Student: The target is LYR motif-containing protein 2 from Neoptera.

Target sequence: MSSKLPKSTLNFRQFLLRAEVLGLYKTFLRTAKEIPDESSRKEMIDWIRSEFKHNKHLSDETSIKMMIQYGQRSLKEVESSVSLIK

Starting nanobody, numbered sequentially: QVQLQESGGGLVQAGGSLRLSCAASGTLDDYHVTGWYRQAPGKEREFVATITAYGVTYYADSVKGRFTISRDNAKNTVYLQMNSLKPEDTAVYYCAVFHILSLTDDNDYAYWGQGTQVTVSS

Co-folded model of the target and the binder:
């Protein structure tokens, strides 16, 4: 069944989007820490931190949504690579 | 297309506990947020708690510290552990799923369950 969300949920939509970015960041770091090669692991972690630092102040919802989509696609690629190494 | 089924409601004394379950049929991708909402007679449906796809939780102030939302991905189920229940927690509790990337002022729809009654006696 489908119907409208309460207005209170719409009012904190941007908070939920930012919470999703934070969760993605934490998941990305956790996955990167499983990379066995130290040099590759450090490069990936540094890259992740740099990307999220540059984007943490985004206030435009479209930009935040695009970051989530890009970040999730990148995470799936890393997850696949880590799985193959094991 | 997602179908949701709540369970676990019932009658409980003030100070007691209940655990609600929201089982989803169908596939949820990494963009879906699951939330619990409640509606008391004569009142509008209000937010209780959410859990995002990556496990970040958020609670209404009125339940913070007493309720805990969690997810079991293997069972495709979200739970609401309700402790220290008060008579003002009496309501029909609904779970809802919505796609965070699609949610806008003009597209504010969610999939809802049928609801489960929680009654807290004083």
């Amino acid at each position: 069944m489908s119907s409208k969300l309460p207005k209170s949920t719409l009012n904190f939509r941007q908070f939920l989007l930012r919470a999703e970015v934070l969760g993605l960041y934490k998941t990305f770091l956790r996955t990167a820490k499983e990379i066995p090669d130290e040099s590759s692991r450090k490069e990936m972690i540094d890259w992740i931190r740099s990307e999220f630092k540059h984007n943490k102040h985004l206030s435009d919802e479209t930009s935040i949504k695009m970051m989530i989509q890009y970040g999730q696609r990148s995470l799936k690629e890393v997850e696949s690579s880590v799985s193959l190494i094991k | 297309q997602v179908q949701l089924q709540e369970s676990g409601g019932g009658l409980v004394q003030a100070g007691g506990s209940l655990r609600l379950s929201c089982a989803a049929s169908g596939t949820l991708d990494d963009y879906h947020v699951t939330g619990w909402y409640r509606q008391a007679p004569g009142k509008e449906r209000e937010f209780v708690a959410t859990i995002t796809a990556y496990g970040v939780t958020y609670y209404a102030d009125s339940v913070k510290g007493r309720f805990t939302i969690s997810r079991d991905n293997a069972k495709n189920t979200v739970y609401l552990q309700m402790n220290s229940l008060k008579p003002e927690d009496t309501a029909v509790y609904y779970c809802a799923v919505f796609h965070i990337l699609s949610l806008t002022d003009d597209n504010d729809y969610a999939y809802w369950g049928q609801g489960t009654q929680v009654t807290v006696s004083s």

Tutor: Every structure and binding outcome here is a prediction, untested by experiment.

Student: The first variant combines D30A, Y54H and Y109M. Binder Asp30 and Tyr54 hydrogen-bond to target Gln72, Tyr54 also lies against the target helix from Glu20 to Thr27, and binder Tyr109 meets target Ser3 and Lys4. What happens?

Tutor: Predicted binding is essentially unchanged, so the starting design remains our reference. The variant cannot be placed reliably, leaving its contacts unknown.

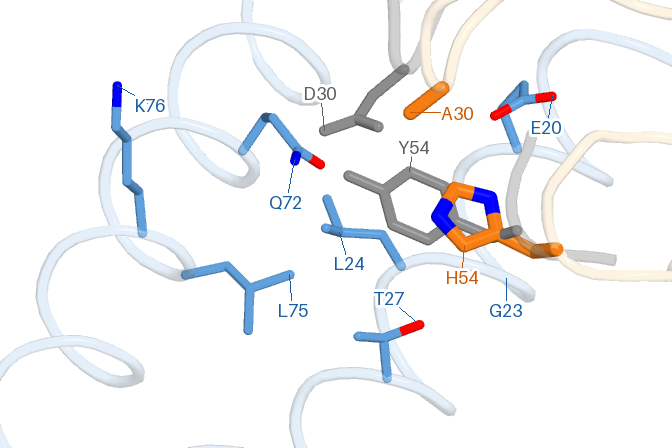
Y54H and D30A, with old side chains gray, new ones orange and target residues, including Glu20, Leu24 and Gln72, blue. In every panel, a dashed line is a polar contact in that particular model; the discussion ignores those that don't recur across predictions.

Student: What about Y31N in CDR1? That tyrosine rests against target Ile68, Gln69 and Gln72.

Tutor: Computed binding goes up, making this the reference. Asn31 hydrogen-bonds to target Gln72 and binder Ile100 reaches target Glu20, although binder Asp30 and Thr52 lose their hydrogen bonds to the target. A small polar group may suit this partly polar surface better than a ring.

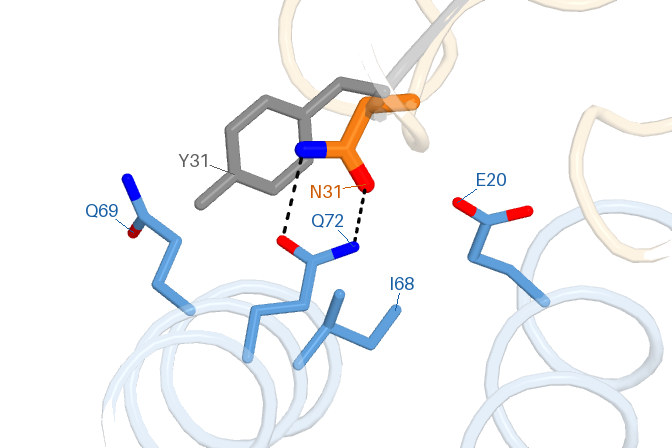
Y31N beside target Glu20, Ile68, Gln69 and Gln72.

Student: And Y58N in CDR2, where the tyrosine touches target Phe12 and Phe15?

Tutor: The calculation has no real preference, and the reference stays. Asn58 keeps only the Phe15 contact, suggesting that a ring here is dispensable.

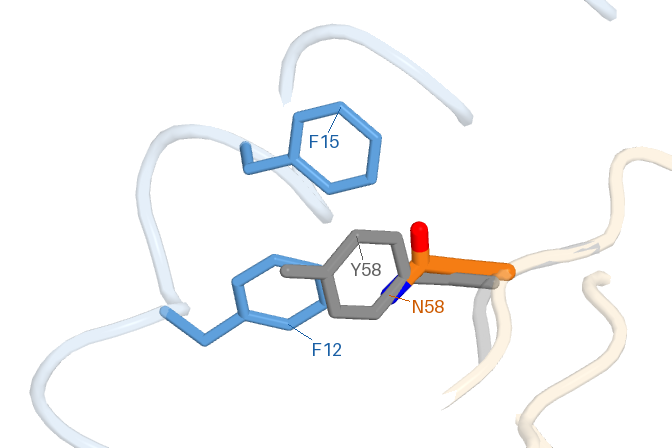
Y58N beside target Phe12 and Phe15.

Student: Y58K replaces that same tyrosine, together with D105P in CDR3, where the aspartate forms a salt bridge with target Arg13.

Tutor: The modelled interface improves, and both substitutions are carried forward. Lys58 contacts both target phenylalanines, plausibly through its long hydrocarbon stem. Pro105 leans on Arg13 without the salt bridge and may stiffen the loop. Neither can be credited alone.

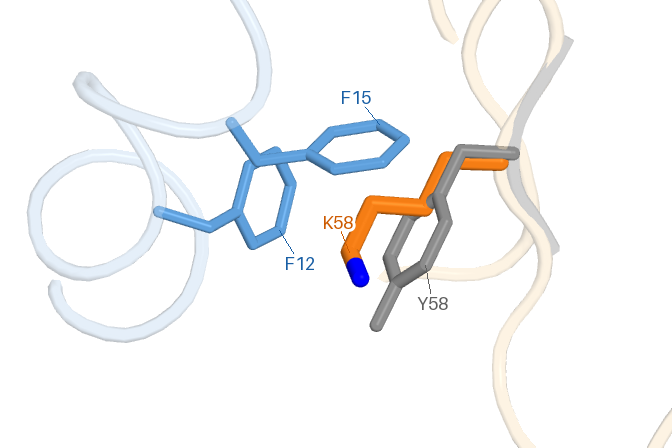
Y58K beside target Phe12 and Phe15.

Student: What does D108Y do? This CDR3 aspartate touches target Lys4 and Leu10, and its backbone hydrogen-bonds to that of target Leu5.

Tutor: Computed binding goes down sharply, so Asp108 stays. No dependable pose emerges, but a bulky ring may not fit where the two backbones pair.

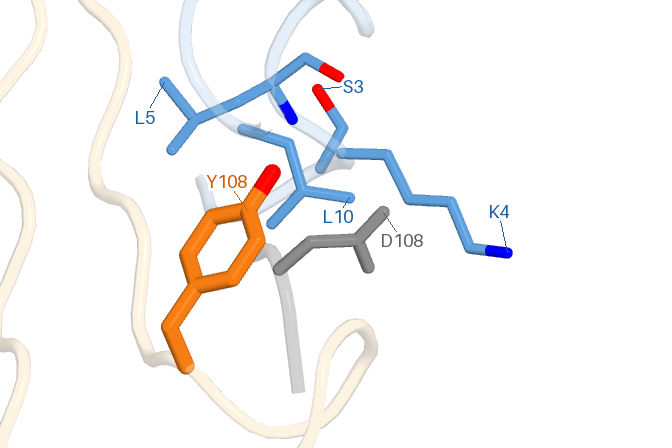
D108Y overlaid on the reference pose, with target Ser3, Lys4, Leu5 and Leu10.

Student: How about S102D with D106E? Neither CDR3 residue contacts the target consistently.

Tutor: Predicted binding is about the same, and neither is kept. The replacements also make no lasting contact, which probably explains it.

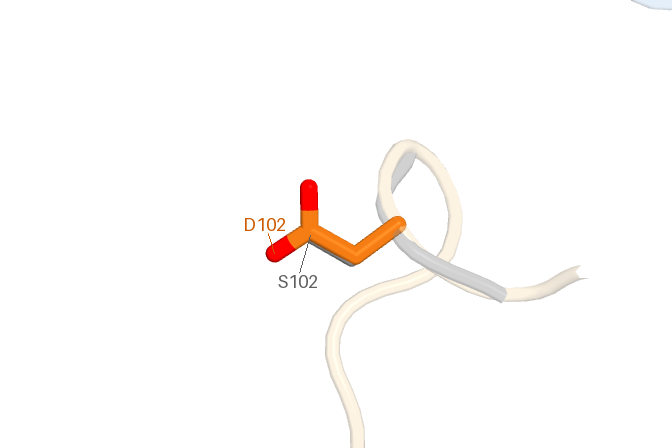
S102D, with no target residue near enough to draw.

Student: Next come P105D and D108E. The proline rests on target Arg13, and the aspartate lies along target Lys4, Leu5 and Leu10.

Tutor: The pair is disfavored by the calculation and dropped. Asp105 regains the salt bridge and Glu108 keeps the aspartate's contacts, but binder Leu103 leaves target Leu10. Losing proline or lengthening residue 108 may shift the loop; either way, the restored salt bridge does not compensate.

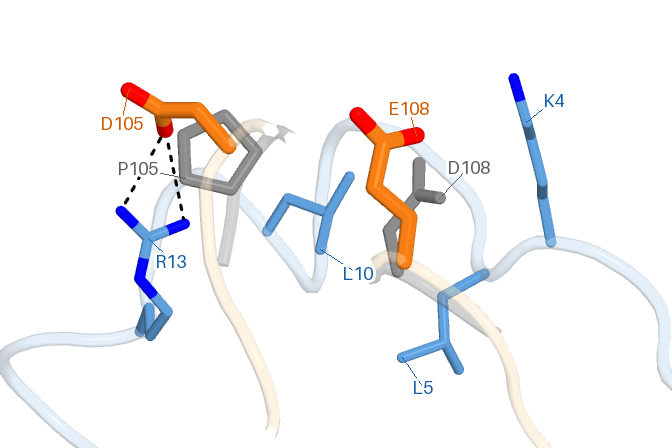
D108E and P105D with target Lys4, Leu5, Leu10 and Arg13.

Student: What of A53G, V56I and D106E? Only the CDR2 valine has a steady partner, target Ala19.

Tutor: Together they are predicted to stabilize the complex, and all enter the reference. Ile56 reaches target Leu22 as well as Ala19, Gly53 grazes target Glu20, and Glu106 has no steady partner. Binder Tyr37 loses target Leu5. Isoleucine's extra hydrophobic reach is a plausible cause, though it is not isolated.

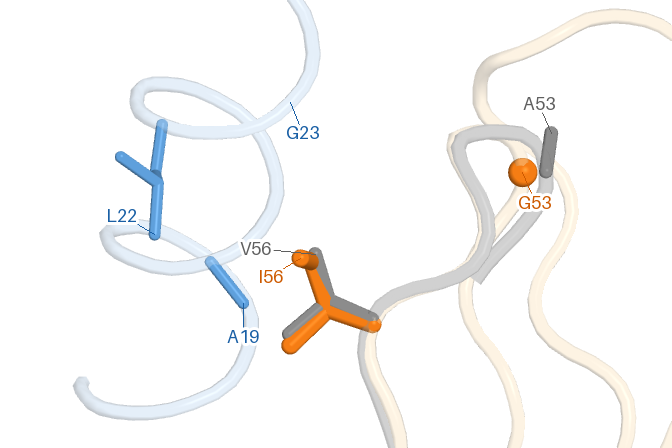
V56I and A53G near target Ala19, Leu22 and Gly23.

Student: Now take N31Y and K58Y. The asparagine hydrogen-bonds to target Gln72, and the lysine lies against target Phe12 and Phe15.

Tutor: The modelled interface deteriorates greatly, so the reference holds. Tyr31 touches target Ile68 and still bonds to Gln72. Tyr58 meets target Phe15 and Ala19, while both it and binder Phe47 lack the Phe12 contact. The rings may alter how the binder sits, but their effects cannot be separated.

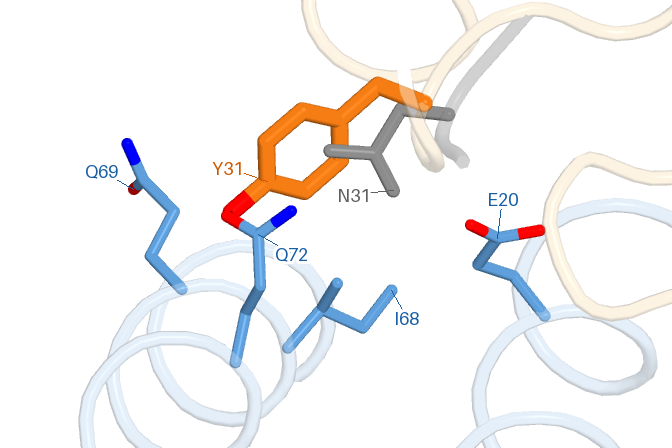
N31Y beside target Glu20, Ile68, Gln69 and Gln72.

Student: And L101Y, P105Y and Y109L? The leucine contacts target Lys65, Ile68 and Gln69, with a backbone hydrogen bond to Lys65. The proline meets target Arg13, and the tyrosine target Ser3 and Lys4.

Tutor: Predicted binding is much reduced, and none is retained. Tyr101 loses Ile68 and the hydrogen bond, Tyr105 only brushes target Glu61, and Leu109 keeps the old partners. Binder Leu103 gains target Leu16 but loses Leu5, Leu10 and its own bond to Lys65, suggesting that the new rings displace CDR3.

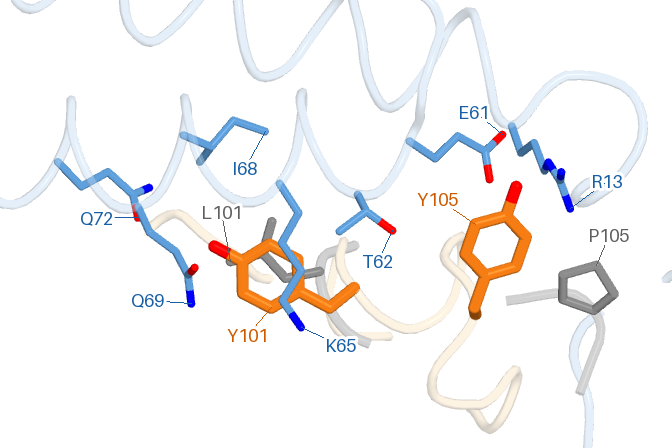
L101Y and P105Y with target residues including Arg13, Glu61, Lys65 and Ile68.

Student: What about F98L, L101D and D108I? The phenylalanine sits against target Leu5, Thr9 and Leu16, the leucine by target Lys65 and Ile68, and the aspartate along target Lys4 and Leu5.

Tutor: The calculation strongly disfavors them, and the reference stands. There is no trustworthy pose to inspect. Shrinking one hydrophobic side chain and charging another could be costly, as could replacing Asp108.

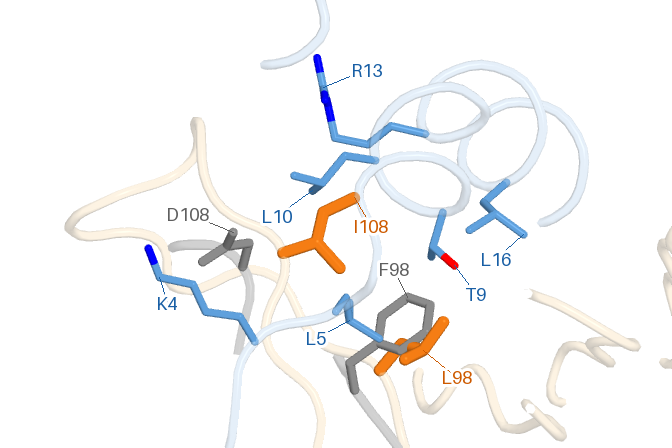
D108I and F98L overlaid on the reference pose, near target Lys4, Leu5, Thr9, Leu10 and Leu16.

Student: Another variant has T50K, T57Q and L101M. The CDR2 threonines lightly touch target Leu16 and Phe15, respectively, and the leucine has the contacts just described.

Tutor: Computed binding hardly moves, so the reference is kept, yet the pose is different. Lys50 forms a salt bridge with target Glu77, Met101 settles among target Phe28, Trp47, Ile48, Glu51 and Phe52, and Gln57 has no steady partner. This says little about how these substitutions suit the original site.

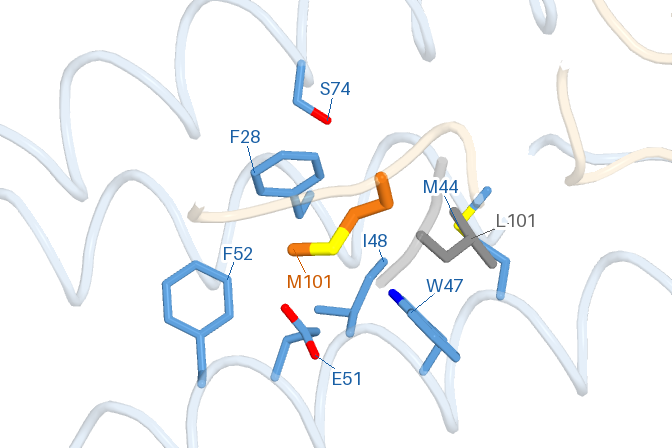
L101M with the old binder overlaid on the new pose, near target Phe28, Trp47, Ile48 and Phe52.

Student: How do N31F and D108E fare? The asparagine bonds to target Gln72, and the aspartate meets target Lys4, Leu5 and Leu10.

Tutor: They are predicted to destabilize the complex severely and are discarded. Phe31 touches target Glu20, Ile68 and Gln72, but its ring cannot replace the hydrogen bond. Binder Tyr54 also loses its bond to Gln72, and Glu108 loses target Lys4. Extra bulk at either position could be responsible.

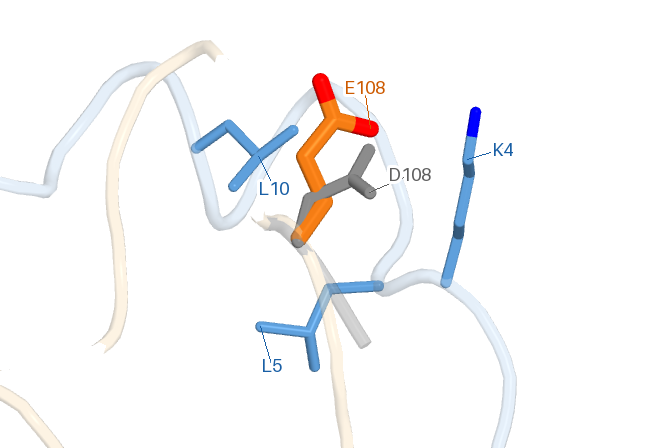
D108E beside target Lys4, Leu5 and Leu10.

Student: And D30N with A110I? The aspartate skims target Glu20 and Gln72. The CDR3 alanine touches target Leu5 and hydrogen-bonds through its backbone to target Ser2 and Ser3.

Tutor: Computed binding goes down a long way, and neither is adopted. Asn30 remains peripheral. Ile110 contacts target Ser3, Lys4 and Leu5 but loses the backbone bonds, and binder Phe98, Leu103 and Asp108 lose some packing. The branched side chain may pry the backbones apart.

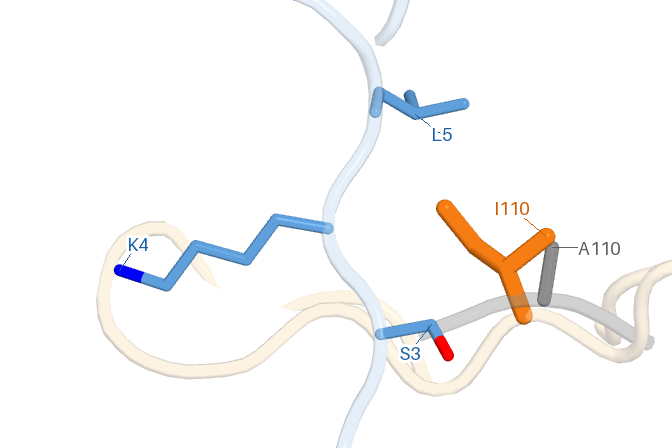
A110I beside target Ser3, Lys4 and Leu5.

Student: What does S102D do alone, given that the serine has no regular target partner?

Tutor: Predicted binding is effectively unchanged, so the serine stays. Asp102 only grazes target Lys65, apparently too little for the opposite charges to matter.

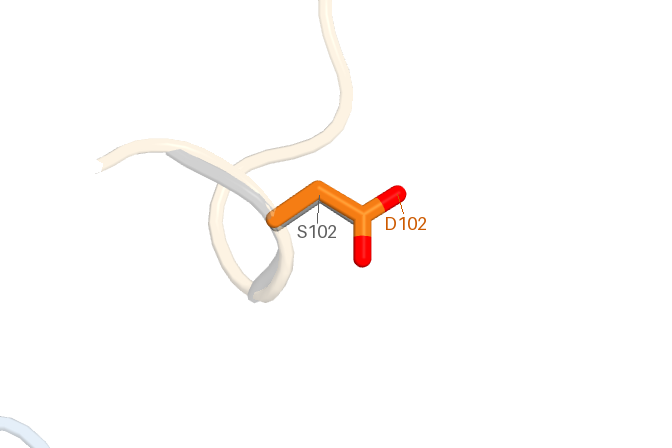
S102D, with no target residue within drawing distance.

Student: And T104S? This CDR3 threonine makes glancing contact with target Leu10, Arg13 and Lys65.

Tutor: The modelled interface is about as good as before, and the reference remains. Ser104 keeps those light contacts, while target Leu5 trades binder Leu103 for Tyr37. The threonine's methyl group seems to add little.

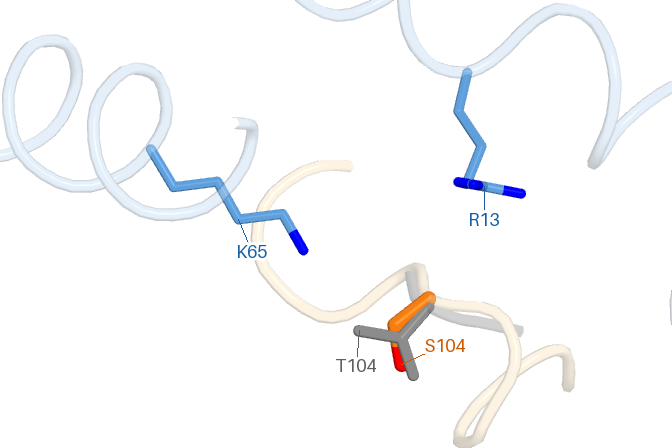
T104S near target Arg13 and Lys65.

Student: What about A110Y, replacing the alanine that bonds to target Ser2 and Ser3 and touches Leu5?

Tutor: Predicted binding is reduced, so the alanine stays. Tyr110 loses the backbone bonds and merely brushes the target. Binder Tyr37 loses its contact with target Pro6 and its bond to Thr9, and binder Lys58 leaves target Phe12. As with isoleucine, the side chain is probably too large for close backbone pairing.

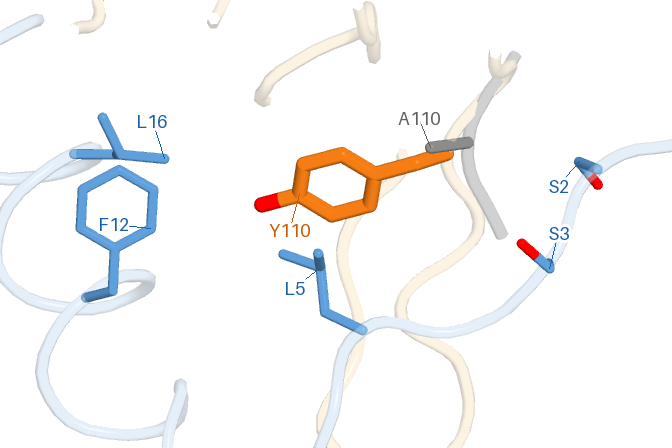
A110Y with target Ser2, Ser3, Leu5, Phe12 and Leu16.

Student: Which design comes out best overall?

Tutor: The reference carrying Y31N, A53G, V56I, Y58K, D105P and D106E. Its predicted binding is greatly improved over the start, with moderate confidence in the modelled interface.

Final sequence: QVQLQESGGGLVQAGGSLRLSCAASGTLDDNHVTGWYRQAPGKEREFVATITGYGITKYADSVKGRFTISRDNAKNTVYLQMNSLKPEDTAVYYCAVFHILSLTPENDYAYWGQGTQVTVSS

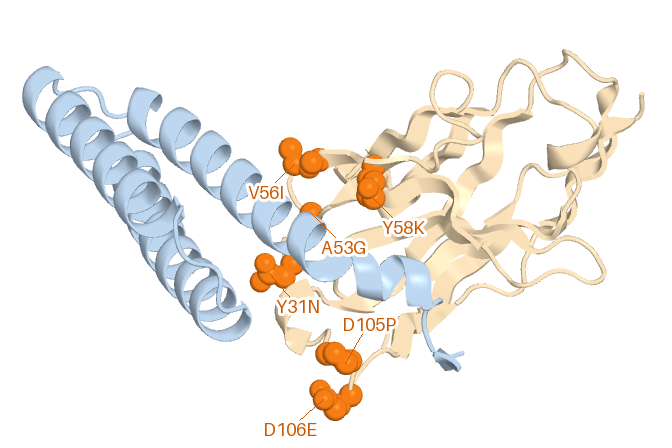
The final complex, with the target pale blue, the binder pale orange and side chains that differ from the start as orange spheres.

Student: So what does this target want from a binder?

Tutor: The predictions favor close backbone pairing with the target's N-terminal segment, through binder Asp108, Ala110 and Trp112. Beside it, hydrophobic binder Phe98, Ile100 and Leu103 cover target Leu5, Leu10, Leu16 and Leu17, while binder Leu101 meets target Lys65 and Ile68. The binder's aromatic Tyr37, Phe47 and Tyr54 extend the interface, though none of these packing residues is tested alone.

At binder position 31, the calculation prefers a small, polar asparagine bonding to target Gln72. Binder Ile56, Lys58 and Pro105 are favored within combinations, and positions 102 and 104 tolerate the modest changes tried. The predictions argue against aromatic rings at 31, bulky side chains at 108 or 110, and combinations that cost CDR3 its backbone hydrogen bonds and leucine packing.